Client: Which surface of the target does this minibinder cover?

Consultant: The target is an N-acetyltransferase domain-containing protein, and the binder lies across one of its helices, the following loop and the nearby N-terminus, mainly using its own helices 1 and 5. All structures and outcomes here are predicted, not measured.

Client: The target sequence is: MSPDFEISSCRLTLRLIPSADATQLSKLLKNSPSLHQWLDWCHKDLTFDEVHEFILATRVNWIKGQAFGFGVYESNTQHVIGMVAITELYPCFNMASLGYWIADDYQNQGHAKEAIQTLVTFCFNTLNLTRLEIVCDPDNAASHTVIKSVGAKQESLARNRYIFNGQPRTGVVYSLIPSDIK

My starting binder is: MSAKKRARARDVLLDLAVIVKEDDEYFERFIDVIKSTDYGGDAEIMIDFLERLKEEDDSEEIVYDFLDENPDGDELIDDFLDVIEKVRALN

Predicted starting complex, target first:
């Protein structure tokens, strides 16, 4: 995928966040306290320089093919409202892990579901992957609702599945396969 | 080159500056792909630019000067993007 690659849905454009959007992303994250609980890099004192470095890391990972973090943009305003990502690739197993977040002011409007469905369709139909995983904290009720709404199946309660603030945490593992979508 | 394409090109070239300074293996892969693919005259231009980014400290100045020296460089930027795709495909 080139750095200028885009995927569109009804209301959304998914694309790599340009360096010029650091200001709007910083304001968005500062106005989204619900994210501080689930994203350890997104704290209330997050600086502009930290957001700029996050964008650069996302861009470097994209170029190297190590991860693909898409900014979620409203197509009609070009405002960034969140992210959806291929966070890890497992070529030997033809699978990937996905992650997402939507800013507080844009939640409960179907944006997360739409963004995830758009990326899932791309993963299955263009990348020809055969399995996708989404992992979330057992206590993140909103995330469970969104993940189930895209047709993902809960498979396990995985001990020490991910790291949050340097500490291992239990994750609920959801999966999708091509037959789960039409 | 349009202002929008120039801004995107600048971002990509600055990203490459970070990569070539921090990752010698990726730098060598970029060079190998450029030499093994027929980019014509663009090959030497791309190699010289990447070597300069690796050796010198002021990446922003190097990138801005490069874009100023190549104002009609749409095809050259497309060749950089093609190299990125080919290097990724080697994994």
């Amino acid at each position: 995928m080139s750095p200028d690659f885009e995927i569109s849905s009804c209301r959304l454009t998914l694309r790599l966040i340009p360096s010029a959007d650091a200001t709007q992303l910083s304001k968005l994250l500062k106005n989204s306290p619900s994210l501080h609980q689930w994203l350890d890099w997104c704290h209330k004192d997050l600086t502009f320089d930290e957001v700029h470095e996050f964008i650069l890391a996302t861009r470097v990972n994209w170029i190297k093919g190590q991860a693909f973090g898409f900014g979620v943009y409203e197509s009609n305003t070009q405002h960034v409202i969140g992210m959806v990502a291929i966070t890890e690739l497992y070529p030997c197993f033809n699978m990937a892990s996905l992650g997402y977040w939507i800013a507080d002011d844009y939640q409960n409007q179907g944006h997360a579901k739409e963004a995830i469905q758009t990326l899932v369709t791309f993963c299955f139909n263009t990348l020809n992957l055969t399995r996708l995983e989404i992992v979330c904290d057992p206590d993140n009720a909103a995330s469970h609702t969104v993940i189930k709404s895209v047709g993902a199946k809960q498979e396990s309660l995985a001990r020490n599945r991910y790291i949050f603030n340097g500490q291992p945490r239990t994750g609920v593992v959801y999966s999708l396969i091509p037959s789960d979508i039409k | 080159m349009s202002a929008k394409k120039r801004a995107r090109a600048r971002d990509v070239l600055l990203d490459l500056a970070v990569i070539v300074k921090e990752d010698d293996e990726y730098f060598e892969r970029f060079i190998d792909v450029i030499k093994s693919t027929d980019y014509g005259g663009d090959a030497e231009i791309m190699i010289d630019f990447l070597e300069r980014l690796k050796e010198e400290d002021d990446s922003e100045e190097i990138v801005y000067d490069f874009l100023d020296e190549n104002p009609d460089g749409d095809e050259l930027i497309d060749d950089f993007l093609d190299v990125i795709e080919k290097v990724r495909a080697l994994n």

I'm deciding whether to order the D23E, R88V variant. Does it bind better or worse?

Consultant: Binder D23 forms a salt bridge with target K64, and binder R88 hydrogen-bonds to the target backbone at M1, W62 and I63. Predicted binding drops sharply. The binder shifts, E23 loses the bridge, and V88 lands on target A57 and V60. Losing either anchor could be responsible.

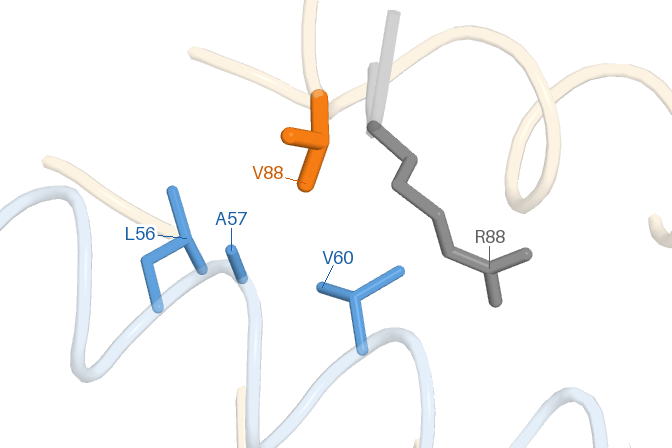
R88V near target L56, A57 and V60, with the old binder overlaid on the new pose, the old side chain gray, the new orange and target residues blue. Each close-up shows one of several predicted models, with close polar atoms joined by dashes; the text follows the consensus of the predictions, so the two can differ.

Client: Is V12Q with L16M worth synthesizing for tighter binding?

Consultant: V12 rests on target P3, while L16 grazes target I63. No, it is predicted to bind worse. Q12 only brushes target R59, and M16 has no lasting contact. A polar amide probably suits the proline ring less than valine does.

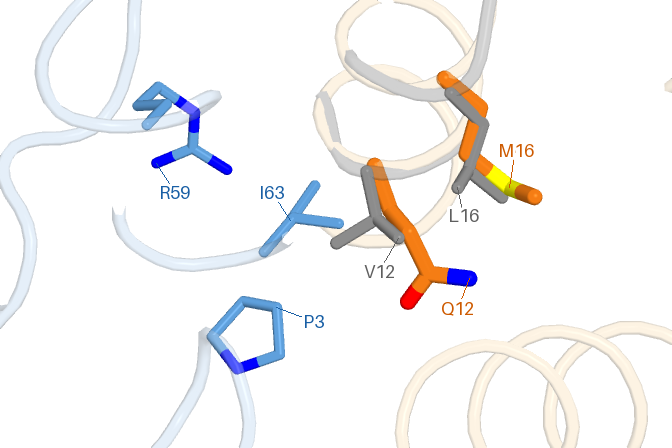
V12Q and L16M beside target P3, R59 and I63.

Client: Would dropping R8H with D15M mean missing a better binder?

Consultant: R8 touches target D4; D15 lies against target I63 and salt-bridges target R59. No, drop it; modelled binding falls steeply. No reliable pose emerges, though losing the charge pair is a plausible cause.

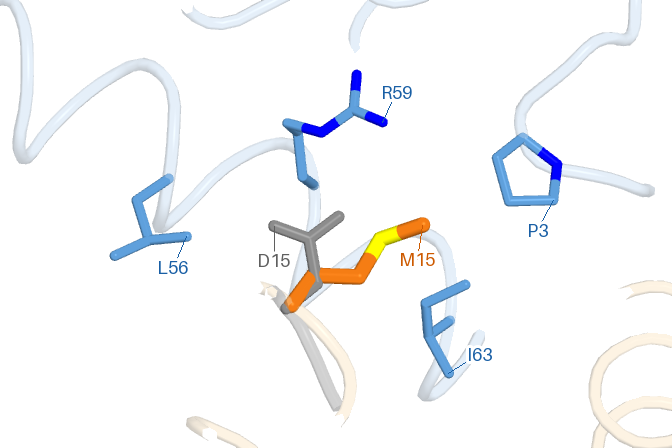
D15M among target P3, L56, R59 and I63.

Client: Does V18S with L81R bind better or worse?

Consultant: V18 sits against target L56 and V60, and L81 against target P3. Far worse, by prediction. The binder cannot be placed with confidence. Both mutations put polar groups on nonpolar surfaces, which may explain it.

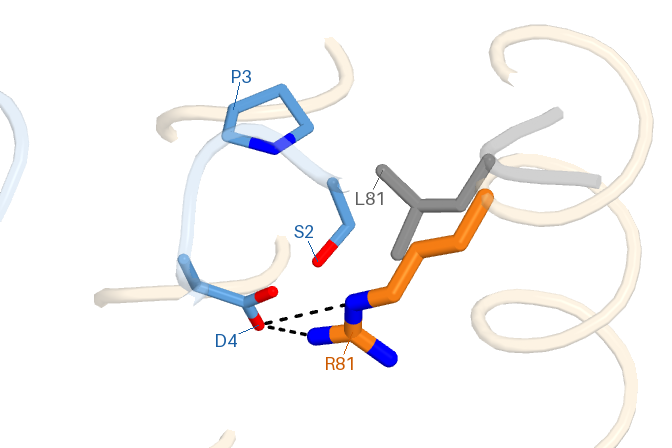
L81R beside target S2, P3 and D4.

Client: Is R8K with I84V worth making?

Consultant: R8 meets target D4, and I84 meets target I63. No, expect weaker binding. K8 hardly reaches D4, while V84 still touches I63. Both side chains are shorter, so the fit may loosen.

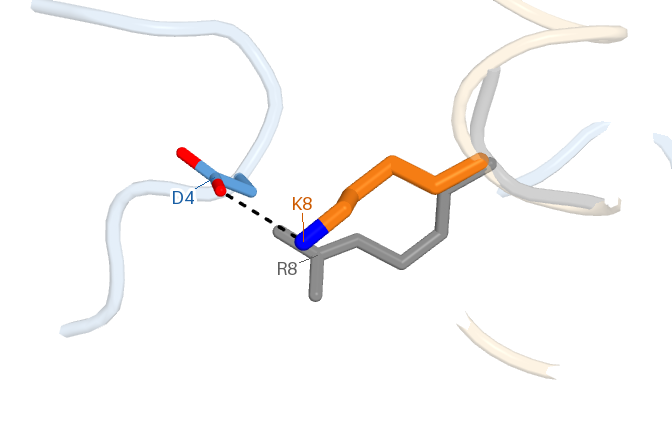
R8K next to target D4.

Client: Would I miss anything by skipping V18M with I19N?

Consultant: V18 covers target L56 and V60, and I19 covers target V60, I63 and K64. No, predicted binding is much poorer. There is no trustworthy pose to inspect, but asparagine may be costly to bury, or methionine may crowd the helix.

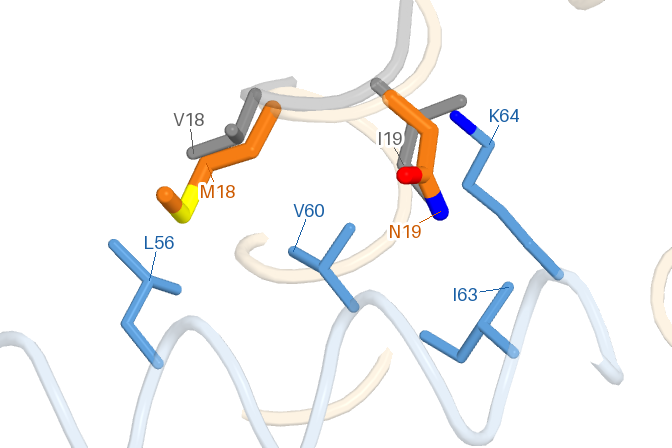
V18M and I19N, overlaid on the earlier pose, with target L56, V60, I63 and K64.

Client: How does D11E with R88M compare?

Consultant: D11 touches target R59 and hydrogen-bonds to the backbone of target S19. R88, besides its backbone bonds, leans on target G65 and F68. Predicted binding improves, making this the incumbent. E11 adds a salt bridge to R59, a bond to the S19 side chain and contact with target P18. M88 nestles against target M1, W62, I63 and F68, while binder E85 and N91 reach target S2 and G65. The gain could come from the charge pair, the nonpolar packing or both.

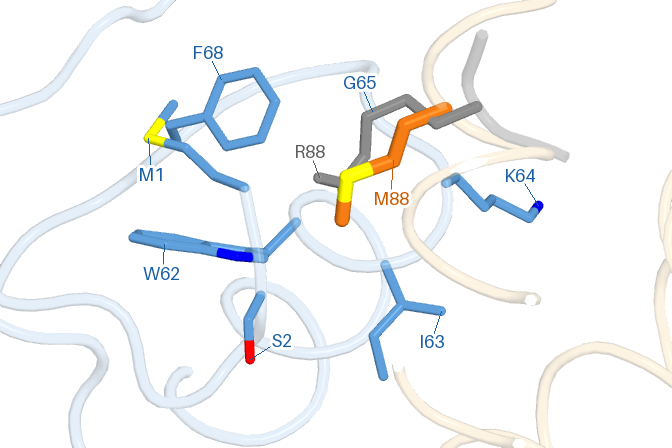
R88M among target M1, W62, I63, G65 and F68.

Client: Is adding V18E and E85Q worthwhile?

Consultant: V18 contacts target L56 and V60, and E85 hydrogen-bonds to the backbone of target S2. No, computed binding is far below the incumbent's. Q85 loses its hold, and binder R8 gains a salt bridge to target D4. E18 stays against the same nonpolar pair, probably a poor home for a charge.

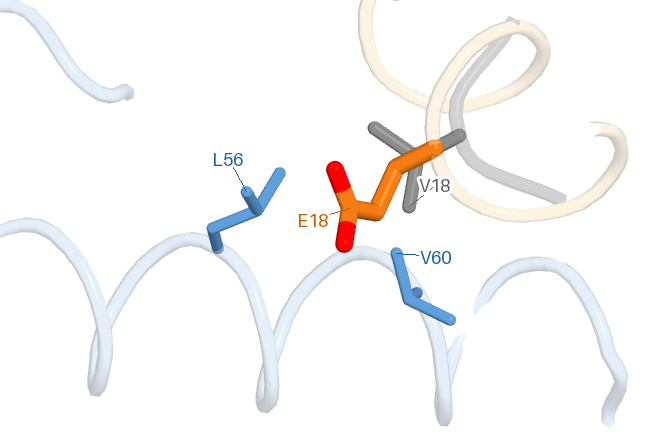
V18E against target L56 and V60.

Client: I'm tempted to drop D23N with I84V. Would that be a loss?

Consultant: D23 pairs with target K64, and I84 rests on target I63. No, predicted binding declines heavily. The binder moves, neither new residue holds a contact, and binder E11, V12 and D15 lose packing. I84V appeared in a milder loss earlier, which casts suspicion on the missing salt bridge without isolating it.

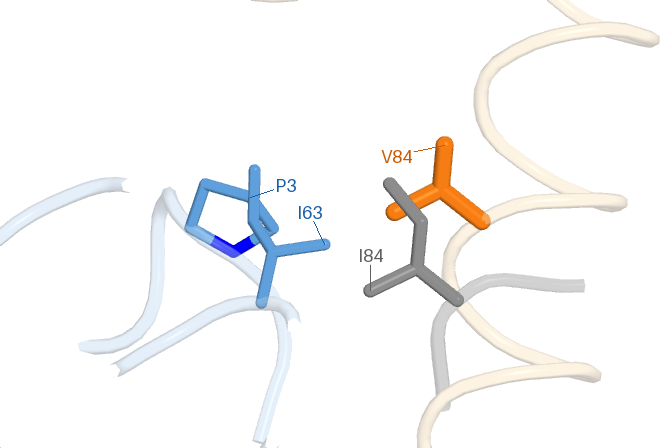
I84V near target P3 and I63.

Client: Is R8L with E11D better or worse than the incumbent?

Consultant: R8 now only skims target D4, while E11 engages target P18, S19 and R59. Better, by prediction, so this becomes the incumbent, retaining M88. L8 settles against D4, and binder I84 gains target P3. The restored D11 keeps both S19 hydrogen bonds but loses the salt bridge, suggesting that bridge is dispensable. Leucine's packing may help, though this round cannot separate the two mutations.

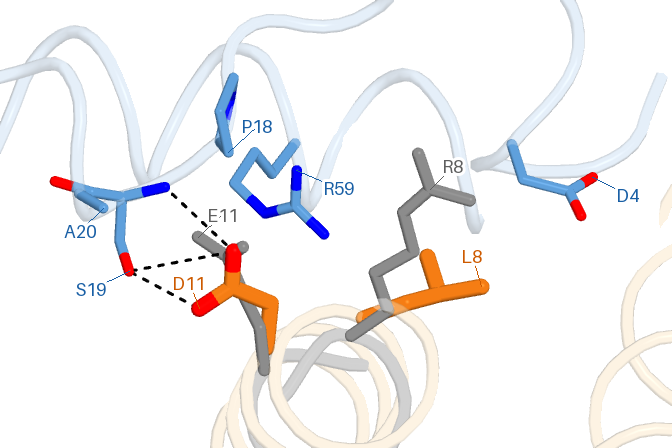
E11D and R8L with target D4, P18, S19 and R59.

Client: Does D11H with V12F merit synthesis?

Consultant: D11 bonds to target S19 and touches target R59; V12 lies on target P3. No, it is expected to bind much worse. F12 keeps the proline contact, but H11 merely grazes target P18 and R59. The lost S19 bonds are a likely cost, and phenylalanine's bulk may add to it.

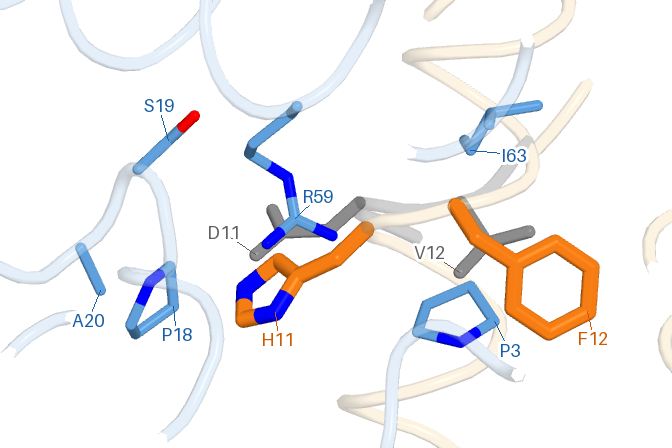
D11H and V12F with target P3, P18, S19 and R59.

Client: Would omitting D11K with V12E cost me a better binder?

Consultant: Again, D11 holds target S19 and R59, and V12 holds target P3. No, modelled binding is far weaker. No dependable pose remains. Lysine might repel R59, and glutamate puts a charge where a nonpolar contact was.

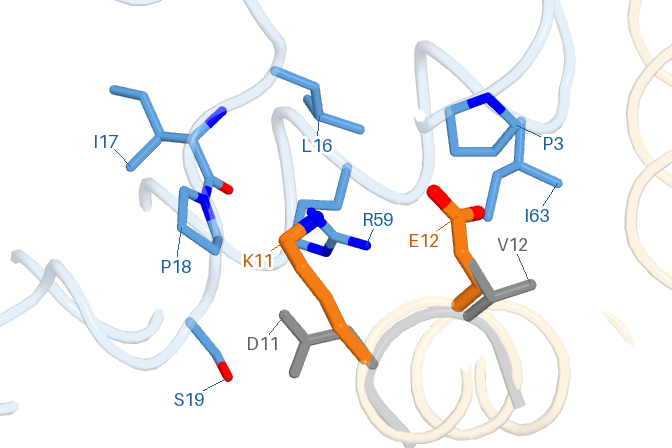
D11K and V12E, overlaid on the earlier pose, with target P3, S19 and R59.

Client: Which way does binding go with L16F and M88K?

Consultant: L16 scarcely meets target I63, while M88 fits against target M1, W62, I63 and F68. Predicted binding drops. F16 finds no steady partner. K88 bonds to the M1 backbone and touches target I63 and G65 but leaves both aromatic rings, and binder N91 loses its bond to target K64. The lost aromatic packing may be the reason.

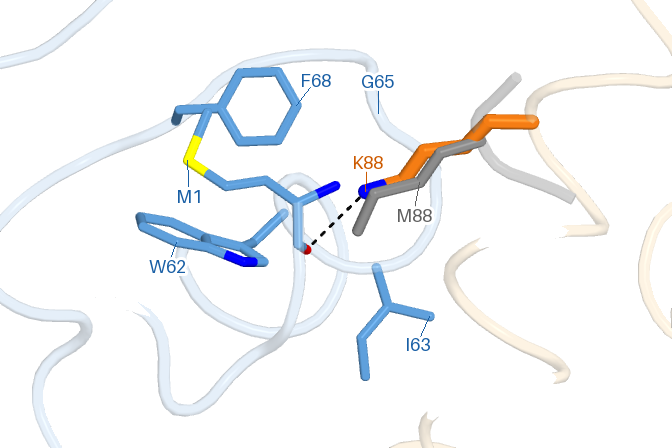
M88K among target M1, W62, I63, G65 and F68.

Client: Is Y26F with L81F worth ordering for tighter binding?

Consultant: Y26 lies along target K64 and hydrogen-bonds to its backbone; L81 touches target P3. Probably not; predicted binding looks unchanged, so the incumbent stays. F26 keeps the packing without the bond, and F81 spans target P3 and D4. The hydroxyl seems expendable, unless the two mutations offset each other.

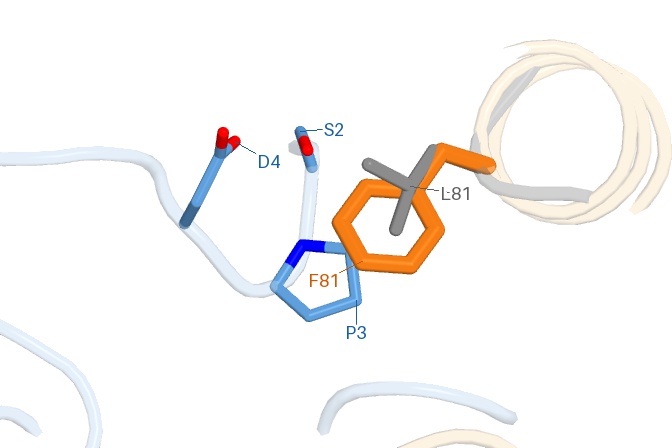
L81F beside target S2, P3 and D4.

Client: If I cut D11A with L81Y, do I miss an improvement?

Consultant: D11 bonds to target S19 beside target R59, and L81 rests on target P3. No, computed binding falls a long way. The pose is too uncertain to show contacts. Alanine cannot make aspartate's hydrogen bonds, and a ring at binder position 81 looks tolerable from the previous round, so D11A is the likelier cause, though tyrosine's hydroxyl could contribute.

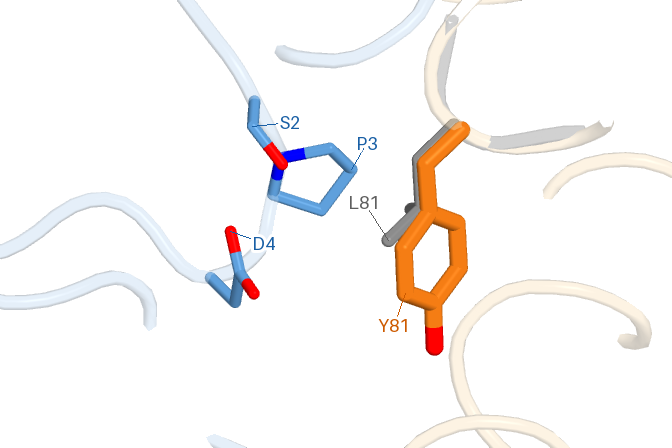
L81Y, overlaid on the earlier pose, with target S2, P3 and D4.

Client: Which design comes out best overall?

Consultant: The one carrying R8L and R88M, with position 11 back at aspartate. It is predicted to bind far better than the start, with a confidently modelled interface.

Its sequence is: MSAKKRALARDVLLDLAVIVKEDDEYFERFIDVIKSTDYGGDAEIMIDFLERLKEEDDSEEIVYDFLDENPDGDELIDDFLDVIEKVMALN

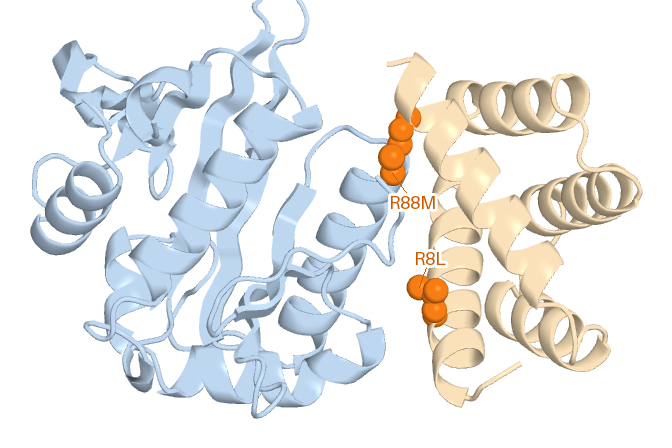
The final complex, with the target pale blue, the binder pale orange and side chains differing from the start as orange spheres.

Client: So what does this target want from a binder?

Consultant: The predictions favor a nonpolar core, with binder V18 and I19 on the target helix at L56, V60 and I63, and binder V12, L81 and I84 around target P3. They also favor methionine at binder position 88, against target W62 and F68, and leucine at 8, against target D4.

Around that core they favor acidic binder residues: aspartate or glutamate at 11 for target S19, D15 for target R59 and D23 for target K64. Binder E85 and N91 add bonds to the target backbone, and phenylalanine appears tolerated at 26 and 81.

They disfavor removing those acids, putting polar or charged side chains in the core, and using valine or lysine at 88. Since the mutations come in pairs, each preference for a single position remains an inference.